# A nanobody against an Inovirus Gp2 family protein

The starting design is a nanobody that lays its CDR3 loop along a strand of the target, an Inovirus Gp2 family protein from Yersiniaceae. All structures here are computed, and each binding outcome is a judgement of the modelled interface, not a measurement.

Target sequence: MERLNEKLTDAQLIHRELQSAIDHYPRLAAFRFSLRQPDVDALRLPEETVVQFIHALQQMTHRYIEIRQSEGKAAPPTMLRVLWGMGTSRDIQVILMLNLSTFCCRQQQEGAETVLALIRQAWTATCRDTSFTTEPQVFFPSEPCVLACRTIPAKLTAQHEVLRNIARQLPAPVAFYRSNV

Starting nanobody, numbered sequentially and not by an antibody scheme: QVQLQESGGGLVQPGGSLRLSCAASGFTSSLKVMGWFRQAPGKEREFVAASLRRPSITNYADSVKGRFTISTDNAKNTVYLQMNSLNSGDTAVYYCAASRRFILGTYDPDDFDYWGQGTQVTVSS

Computed backbone of the complex, before any changes:
């Protein structure tokens, strides 16, 4: 029986979303990064900015998939899953989860680099209509990509725990996005 | 505390129309998303439509696109579901749902903090 009116905490929501992503993608990749808005007079709400970023990223991902399909390469559907939070700073903390297999390369690092490039491009596109001189910035930690691969069961528990620890650092309240496939 | 009250359900012939209403009361300024789910006997509760309040973005289940329209009256804290071209597959209890959390894209029941009591919609041949 489904429990009506029960409120999920951020921790419960994060756990559910991570487990759902791991269940959905045999080779899940999670990317941690921060989006810095151009400083001044941005009249846009943070939520509106994130919507534009996700839209741009979806379009770029779709275009990448189309190119791969036109070349006869495997490009399975990819649902973007995004968690984000914004504390008291102008930085938006983001975790993007997706199927690394869609960005398939001989080495998983090449697939990850492709995703990092798309993130930068999407943020640049999101910010390009400002009149400010400050360049839009994306900040990646030294280890921006975390894997959770059901295809390597021996590593999955440890990978899941690393991902949970990273996601729990998101500033409250945590927001999220799931795209259609 | 938020309370949701649905109205507008009933019996309708195939091809007919109904308009559901859901009025929110209490601490409604915290609400980010309002929407509708439905549950037919013996089935899981399924997403129908939702509206993000700011920015205003709507999303629909594929099974209802083009036939159903979600809309809002912010002054009354009310969300509506206009249901057109109804068929027997639309027979269900319809639940209004609301969330204080910013959610974009697809939705499931666990995303929502508050639920109404439900209103029955029956499409009979």
């Amino acid at each position: 029986m489904e429990r009506l009116n029960e409120k999920l905490t951020d921790a419960q929501l994060i756990h559910r979303e991570l487990q759902s992503a791991i269940d959905h993608y045999p080779r899940l990749a999670a990317f941690r990064f921060s989006l810095r808005q151009p400083d001044v007079d941005a009249l846009r709400l943070p939520e509106e900015t994130v919507v534009q970023f996700i839209h741009a990223l979806q379009q770029m991902t779709h275009r990448y998939i189309e190119i791969r399909q036109s070349e006869g390469k495997a490009a399975p559907p990819t649902m973007l899953r995004v968690l984000w939070g914004m504390g008291t700073s102008r930085d938006i903390q983001v975790i993007l989860m997706l199927n690394l297999s869609t960005f398939c390369c001989r080495q998983q690092q090449e697939g990850a680099e492709t995703v990092l490039a798309l993130i930068r491009q999407a943020w640049t596109a999101t910010c390009r209509d400002t009149s400010f001189t400050t360049e839009p910035q994306v900040f990646f930690p030294s280890e921006p990509c975390v894997l959770a691969c059901r295809t390597i069961p021996a590593k999955l528990t440890a990978q899941h725990e690393v991902l949970r620890n990273i996601a729990r650092q998101l500033p409250a309240p945590v927001a999220f996005y799931r795209s259609n496939v | 505390q938020v309370q949701l009250q649905e109205s507008g359900g009933g019996l309708v012939q195939p091809g007919g129309s109904l308009r559901l209403s859901c009025a929110a009361s209490g601490f409604t300024s915290s609400l980010k998303v309002m929407g509708w789910f439905r549950q037919a006997p013996g089935k899981e509760r399924e997403f129908v439509a939702a509206s993000l309040r700011r920015p205003s973005i709507t999303n629909y289940a594929d099974s209802v696109k083009g036939r159903f329209t979600i809309s809002t009256d912010n002054a009354k804290n009310t969300v509506y579901l206009q249901m057109n071209s109804l068929n027997s597959g639309d027979t269900a209890v319809y639940y209004c749902a609301a969330s204080r959390r910013f959610i974009l894209g697809t939705y499931d029941p666990d995303d929502f903090d508050y639920w109404g009591q439900g209103t029955q919609v029956t499409v009979s041949s």

In CDR3, F102, L104 and T106 form backbone hydrogen bonds with target F176 and R178. Binder R101 pairs with target D10, while binder D108 and D111 form salt bridges with target R16 and R178. From CDR2, R54, P55 and I57 rest against target L45, E48 and V51. Each design below makes one substitution in the incumbent, the best design so far, and is compared with it.

## Design 1: R54Y

With R54Y in CDR2, predicted binding is reduced. The arginine lies against target L45, whereas tyrosine finds no lasting contact, and binder T106 loses its side-chain hydrogen bond to the backbone of target R178. A long, flexible cation may suit this spot near target E48 better than a rigid, neutral ring.

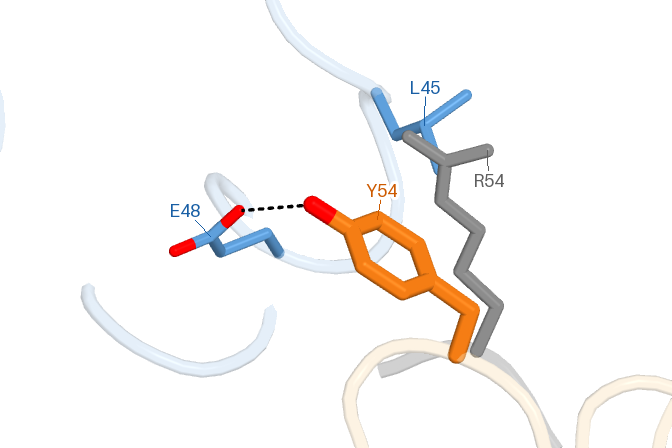
R54Y near target L45 and E48, with the old side chain gray, the new one orange and target residues blue. In every panel, a dashed line is a polar contact in that particular model; some don't hold up in repeat predictions, and the text doesn't count them.

## Design 2: G105S

G105S in CDR3 is predicted to be very harmful. The glycine only grazes target Y177 and R178, yet with serine the nanobody cannot be placed with confidence. The position lies between binder L104 and T106, both bonded to the target backbone, and probably needs glycine's small size or conformational freedom.

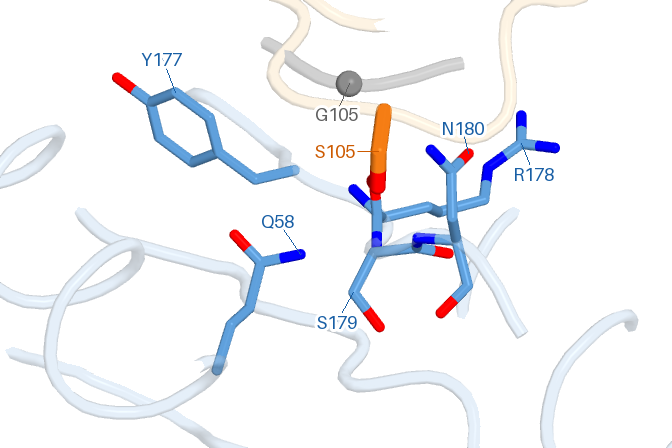
G105S with target Q58, Y177, R178, S179 and N180.

## Design 3: T106D

The T106D design is predicted to bind far more weakly. Threonine hydrogen-bonds to target R178 through both backbone and hydroxyl, and lies against target N180. The variant has no reliable pose. Although an acid beside an arginine looks attractive, this position seems to favor a compact, neutral side chain.

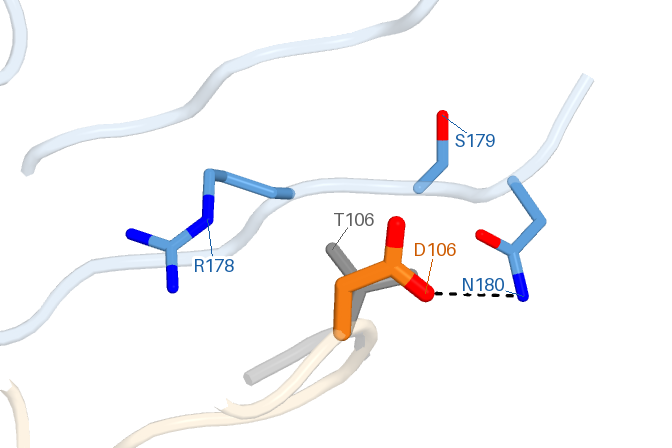
T106D beside target R178, S179 and N180.

## Design 4: R54P

R54P sharply reduces predicted binding. The arginine's contact with target L45 gives way to an uncertain placement of the whole nanobody. Proline removes reach and charge, as well as the backbone NH, and directly before binder P55 it may also distort CDR2.

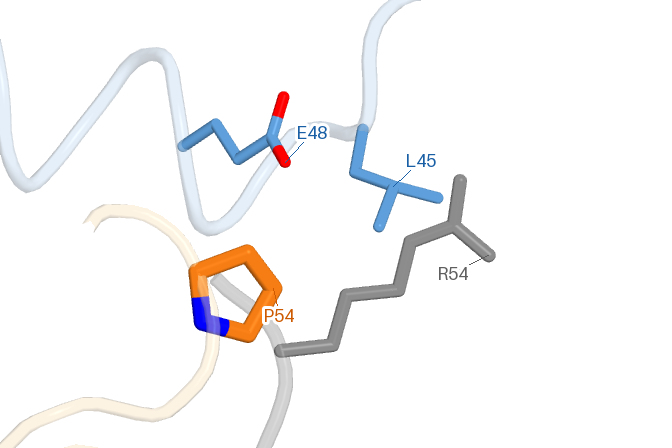
R54P near target L45 and E48.

## Design 5: K32H

K32H in CDR1 is predicted to be harmful. The lysine makes only glancing contact with target E47, and the histidine design has no dependable pose. Histidine is shorter and mostly uncharged, so a loose electrostatic attraction may be lost, though so faint a contact explains little.

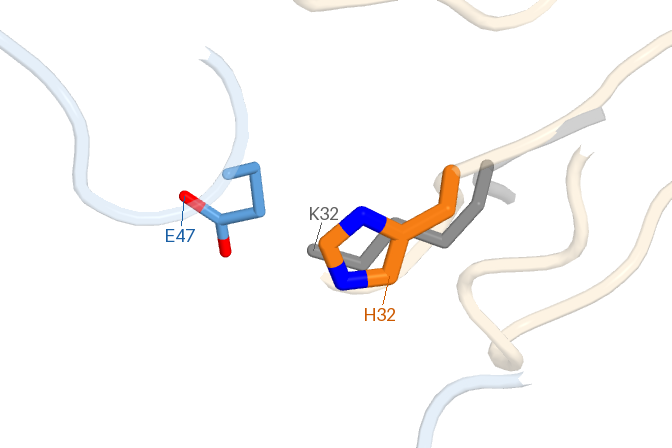
K32H and target E47.

## Design 6: D111N

Predicted binding is greatly reduced by D111N in CDR3. The aspartate forms salt bridges with target R16 and R178 and lies against target F176. With asparagine, no arrangement of the complex is convincing. The side chains are nearly identical in size, which suggests that the negative charge is what matters, despite the nearby target E17.

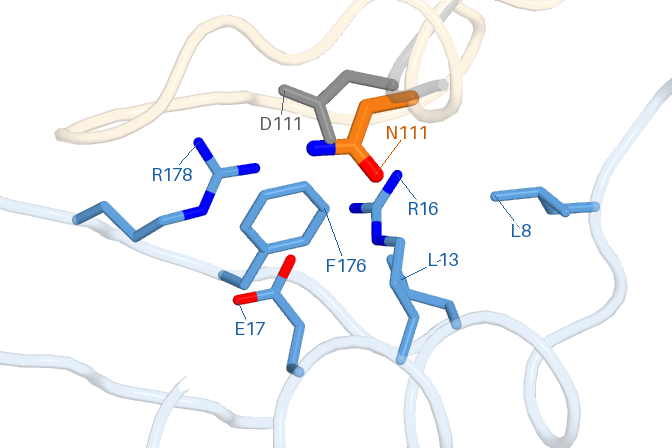
D111N laid onto the earlier design's pose, with target L8, L13, R16, E17, F176 and R178.

## Design 7: S99T

With S99T at the base of CDR3, predicted binding is improved. Neither residue keeps contact with the target. Elsewhere, binder R54 gains a salt bridge with target E48, while binder R101 and T106 lose side-chain hydrogen bonds to the backbone of target V174 and R178, respectively. Binder D111 also leaves target F176.

These mixed changes do not account for the gain, although a β-branched threonine might steady the loop from within. The S99T design becomes the incumbent.

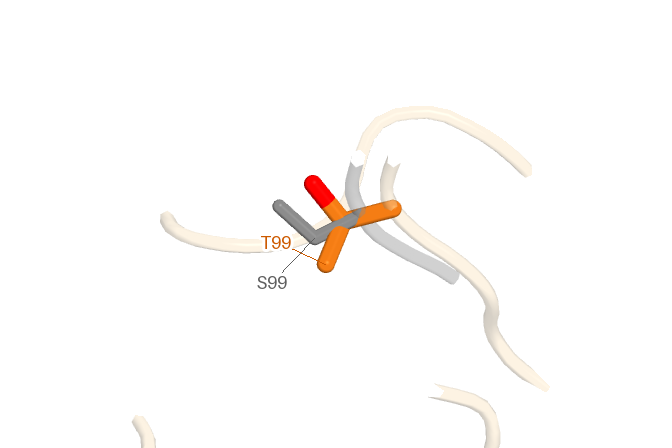
S99T, with no target residue close enough to be drawn.

## Design 8: Y107F

The Y107F design is predicted to bind more weakly. This CDR3 tyrosine brushes target R178, while phenylalanine has no persistent contact, and the salt bridge from binder R54 to target E48 disappears. Only a hydroxyl has been removed, so that group may help position the loop.

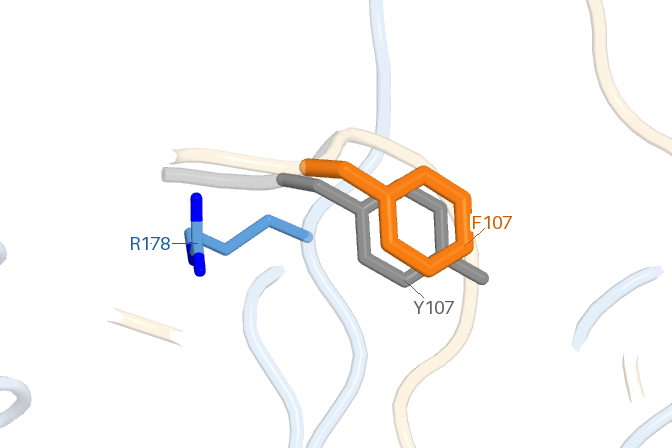
Y107F near target R178.

## Design 9: G105Q

G105Q causes a large drop in predicted binding. Glycine's light touch on target Y177 and R178 is again replaced by an unresolved pose. A short and a long polar side chain now give the same result, supporting the inference that this part of the loop needs glycine itself.

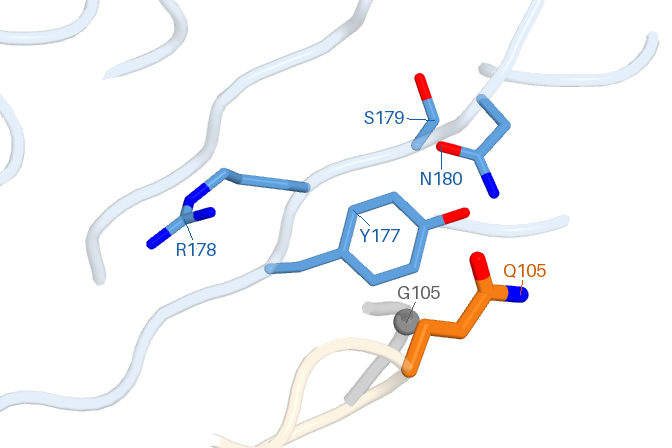
G105Q beside target Y177, R178, S179 and N180.

## Design 10: F102Y

F102Y in CDR3 is predicted to be harmful. Phenylalanine nestles among target E47, V51, W84 and A175. Tyrosine keeps the backbone bond to target F176, still touches E47 and A175, and adds a hydrogen bond to E47, but it loses V51 and W84 as the pose shifts.

Binder R54 also lets go of target L45 and E48, and binder R101 loses its bond to the backbone of target L8. The hydroxyl's new bond apparently fails to repay the disturbance to a largely nonpolar pocket.

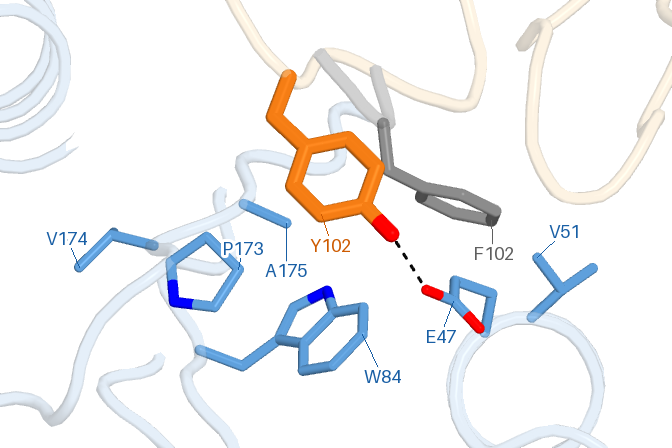
F102Y among target E47, V51, W84, P173, V174 and A175.

## Design 11: I57Y

I57Y in CDR2 leaves predicted binding essentially unchanged. In the incumbent, isoleucine skims target V51 and H55, and tyrosine similarly skims target V51 and Y177. Binder R101 regains its bond to the backbone of target V174, while binder R54 loses its salt bridge. This peripheral position appears to have room for a ring without profiting from it, and the substitution is not kept.

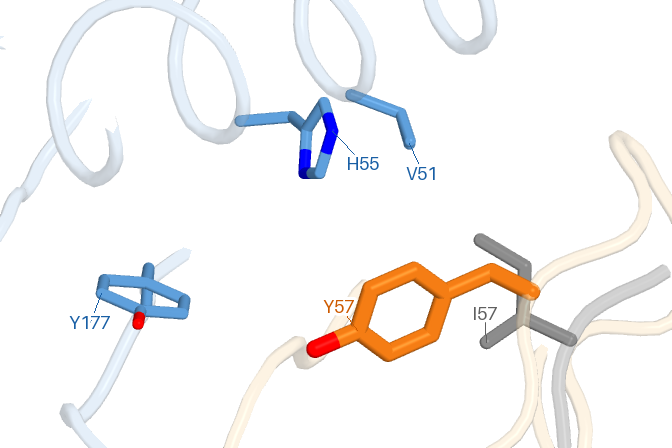
I57Y with target V51, H55 and Y177.

## Design 12: R54F

Predicted binding is reduced with R54F. Arginine here both lies against target L45 and pairs with target E48, whereas phenylalanine merely grazes target E47. All the replacements tried at this position remove a positive charge beside an acidic stretch of the target, a plausible shared cause of their weaker predictions.

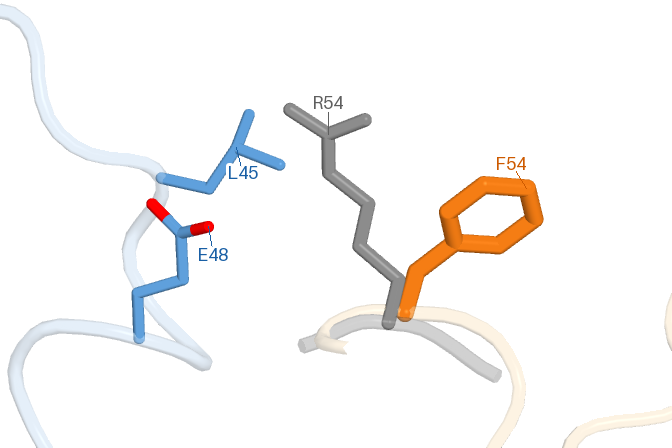
R54F near target L45 and E48.

## Design 13: F102H

The F102H design is predicted to bind more weakly. Histidine leaves the phenylalanine's pocket to lie against target Y177, and its backbone bonds to target R178 in place of F176. The nanobody thus takes a different pose, displaced along the strand. A polar ring seems a poor anchor for the site formed by target V51, W84 and A175.

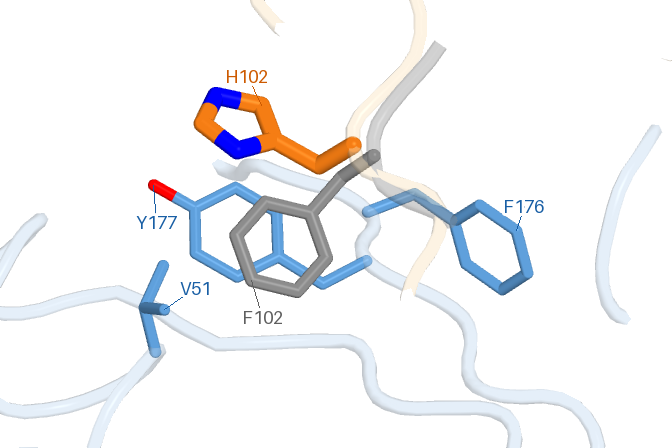
F102H, with the old binder laid onto the new pose, beside target V51, F176 and Y177.

## Design 14: T106Y

T106Y is predicted to be strongly harmful. Tyrosine preserves the backbone pairing with target R178 and the contact with N180, but the bond from the binder backbone to the R178 side chain is lost. Farther away, binder P55 and F102 lose target V51, and binder R54 loses target E48. The bulky ring may pry the interface out of alignment, consistent with a need for something compact and neutral here.

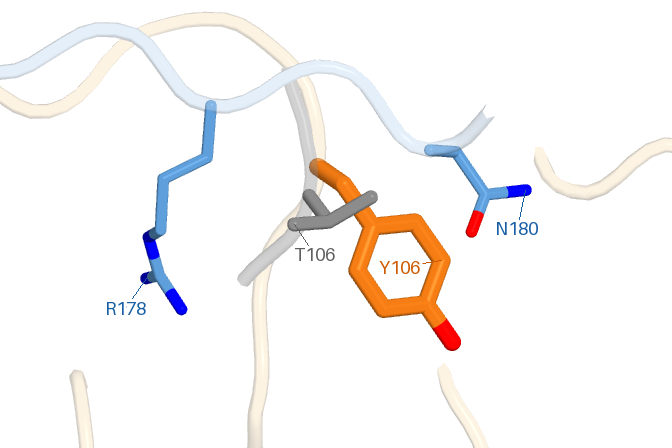
T106Y beside target R178 and N180.

## Design 15: F102W

With F102W, predicted binding falls steeply. Phenylalanine fits among target E47, V51, W84 and A175, but tryptophan yields no trustworthy pose. Its fused rings are probably too large for the pocket.

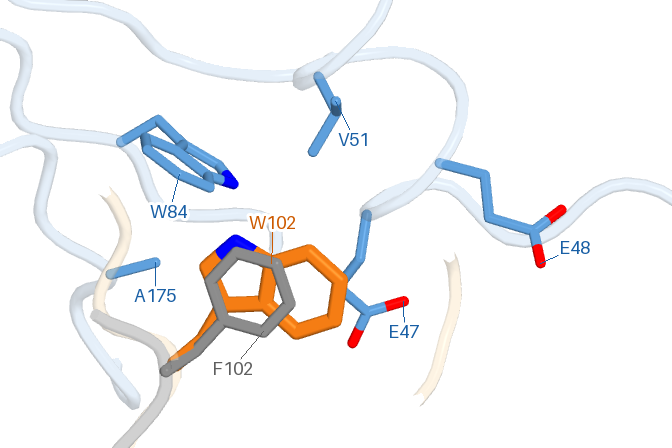
F102W among target E47, E48, V51, W84 and A175.

## Design 16: F102M

The F102M design is predicted to bind more tightly. Methionine retains the backbone bond to target F176 and touches target E47 and A175, giving up V51 and W84. As the pose shifts, binder P55 moves from target E48 to L45 and binder I57 meets target E47. Binder R54 releases target L45 and E48, and binder R101 approaches the like-charged target R16.

Tyrosine loses several of the same contacts, so the contacts alone do not explain the difference. A flexible, nonpolar chain may let the loop settle where larger or more polar rings cannot. The gain also shows that the R54 salt bridge is dispensable in this pose. F102M joins S99T in the incumbent.

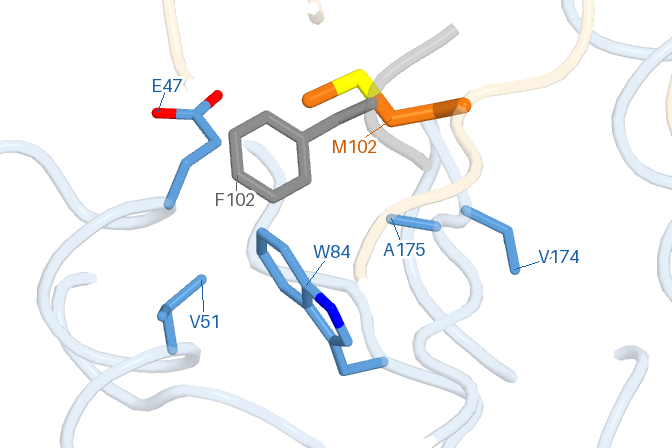
F102M among target E47, V51, W84, V174 and A175.

## Design 17: D108E

D108E in CDR3 is predicted to be helpful. By this stage the aspartate has lost its original salt bridges and makes only marginal contact with target R178, as does the glutamate. The longer side chain may place its charge more favorably near target R16 and R178, but no new contact confirms this. The substitution is carried forward.

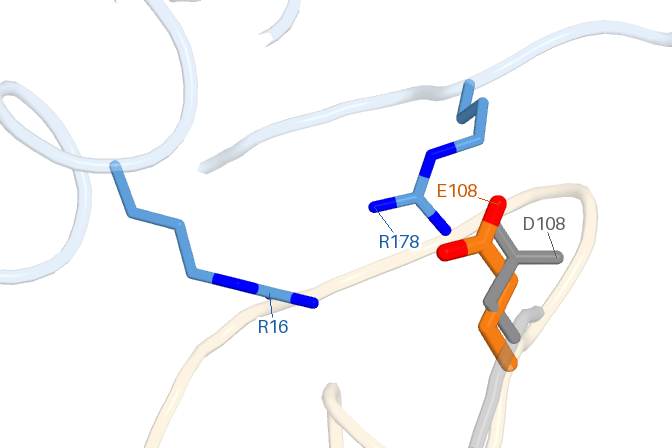
D108E near target R16 and R178.

## Design 18: D111W

The D111W design is predicted to bind much more weakly. Aspartate bridges target R16 and R178, while tryptophan leaves the binding mode undetermined. Like asparagine, it cannot balance the arginines' charge, and its bulk may add to the problem.

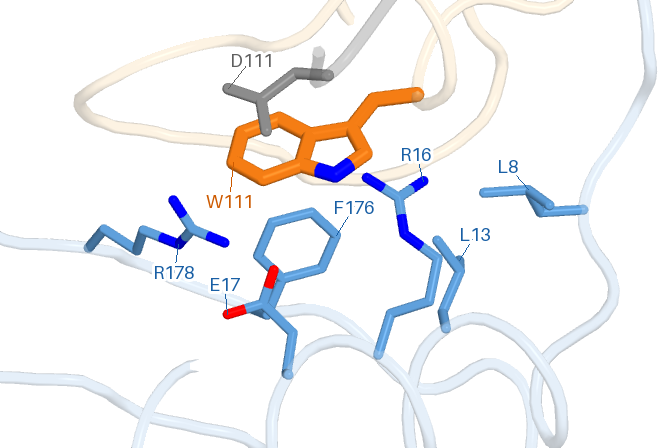
D111W with target L8, L13, R16, E17, F176 and R178.

## The final design

The best design overall is S99T/F102M/D108E, which has a confidently modelled interface and is predicted to bind far more tightly than the start.

Final nanobody: QVQLQESGGGLVQPGGSLRLSCAASGFTSSLKVMGWFRQAPGKEREFVAASLRRPSITNYADSVKGRFTISTDNAKNTVYLQMNSLNSGDTAVYYCAATRRMILGTYEPDDFDYWGQGTQVTVSS

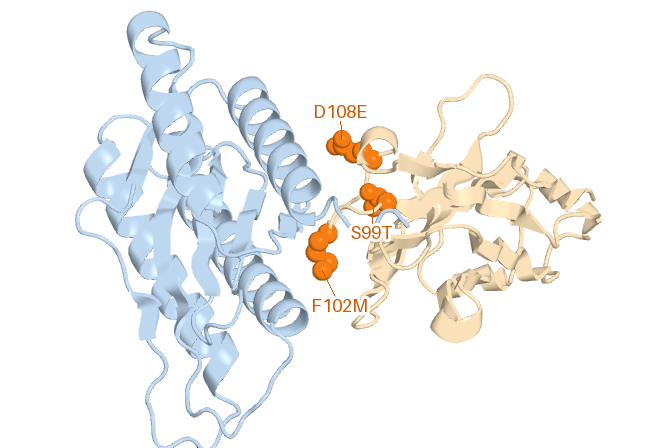
The final complex, with the target pale blue, the binder pale orange and the side chains that differ from the start as orange spheres.

## What this target wants from a binder

The predictions favor a CDR3 that pairs its backbone with target F176 and R178 through binder positions 102, 104 and 106. Nonpolar contacts flank this pairing: binder M102 meets target A175, binder L104 meets target Y177, and binder R101 and I103 lie against target L13. From CDR2, L52, P55 and I57 cover the patch around target L45, E47 and E48.

On the binder, position 102 does best with flexible, nonpolar methionine, followed by phenylalanine. Position 105 favors glycine, position 106 a compact, neutral threonine, and position 111 an aspartate between target R16 and R178. T99 and E108 are favored despite little or no direct contact, and R54, K32 and Y107 fare better than the replacements tried. Position 57 tolerates either isoleucine or tyrosine.

The predictions argue against polar or oversized rings at 102, a side chain at 105, an acid or a bulky ring at 106, and loss of the charge at 54 or 111.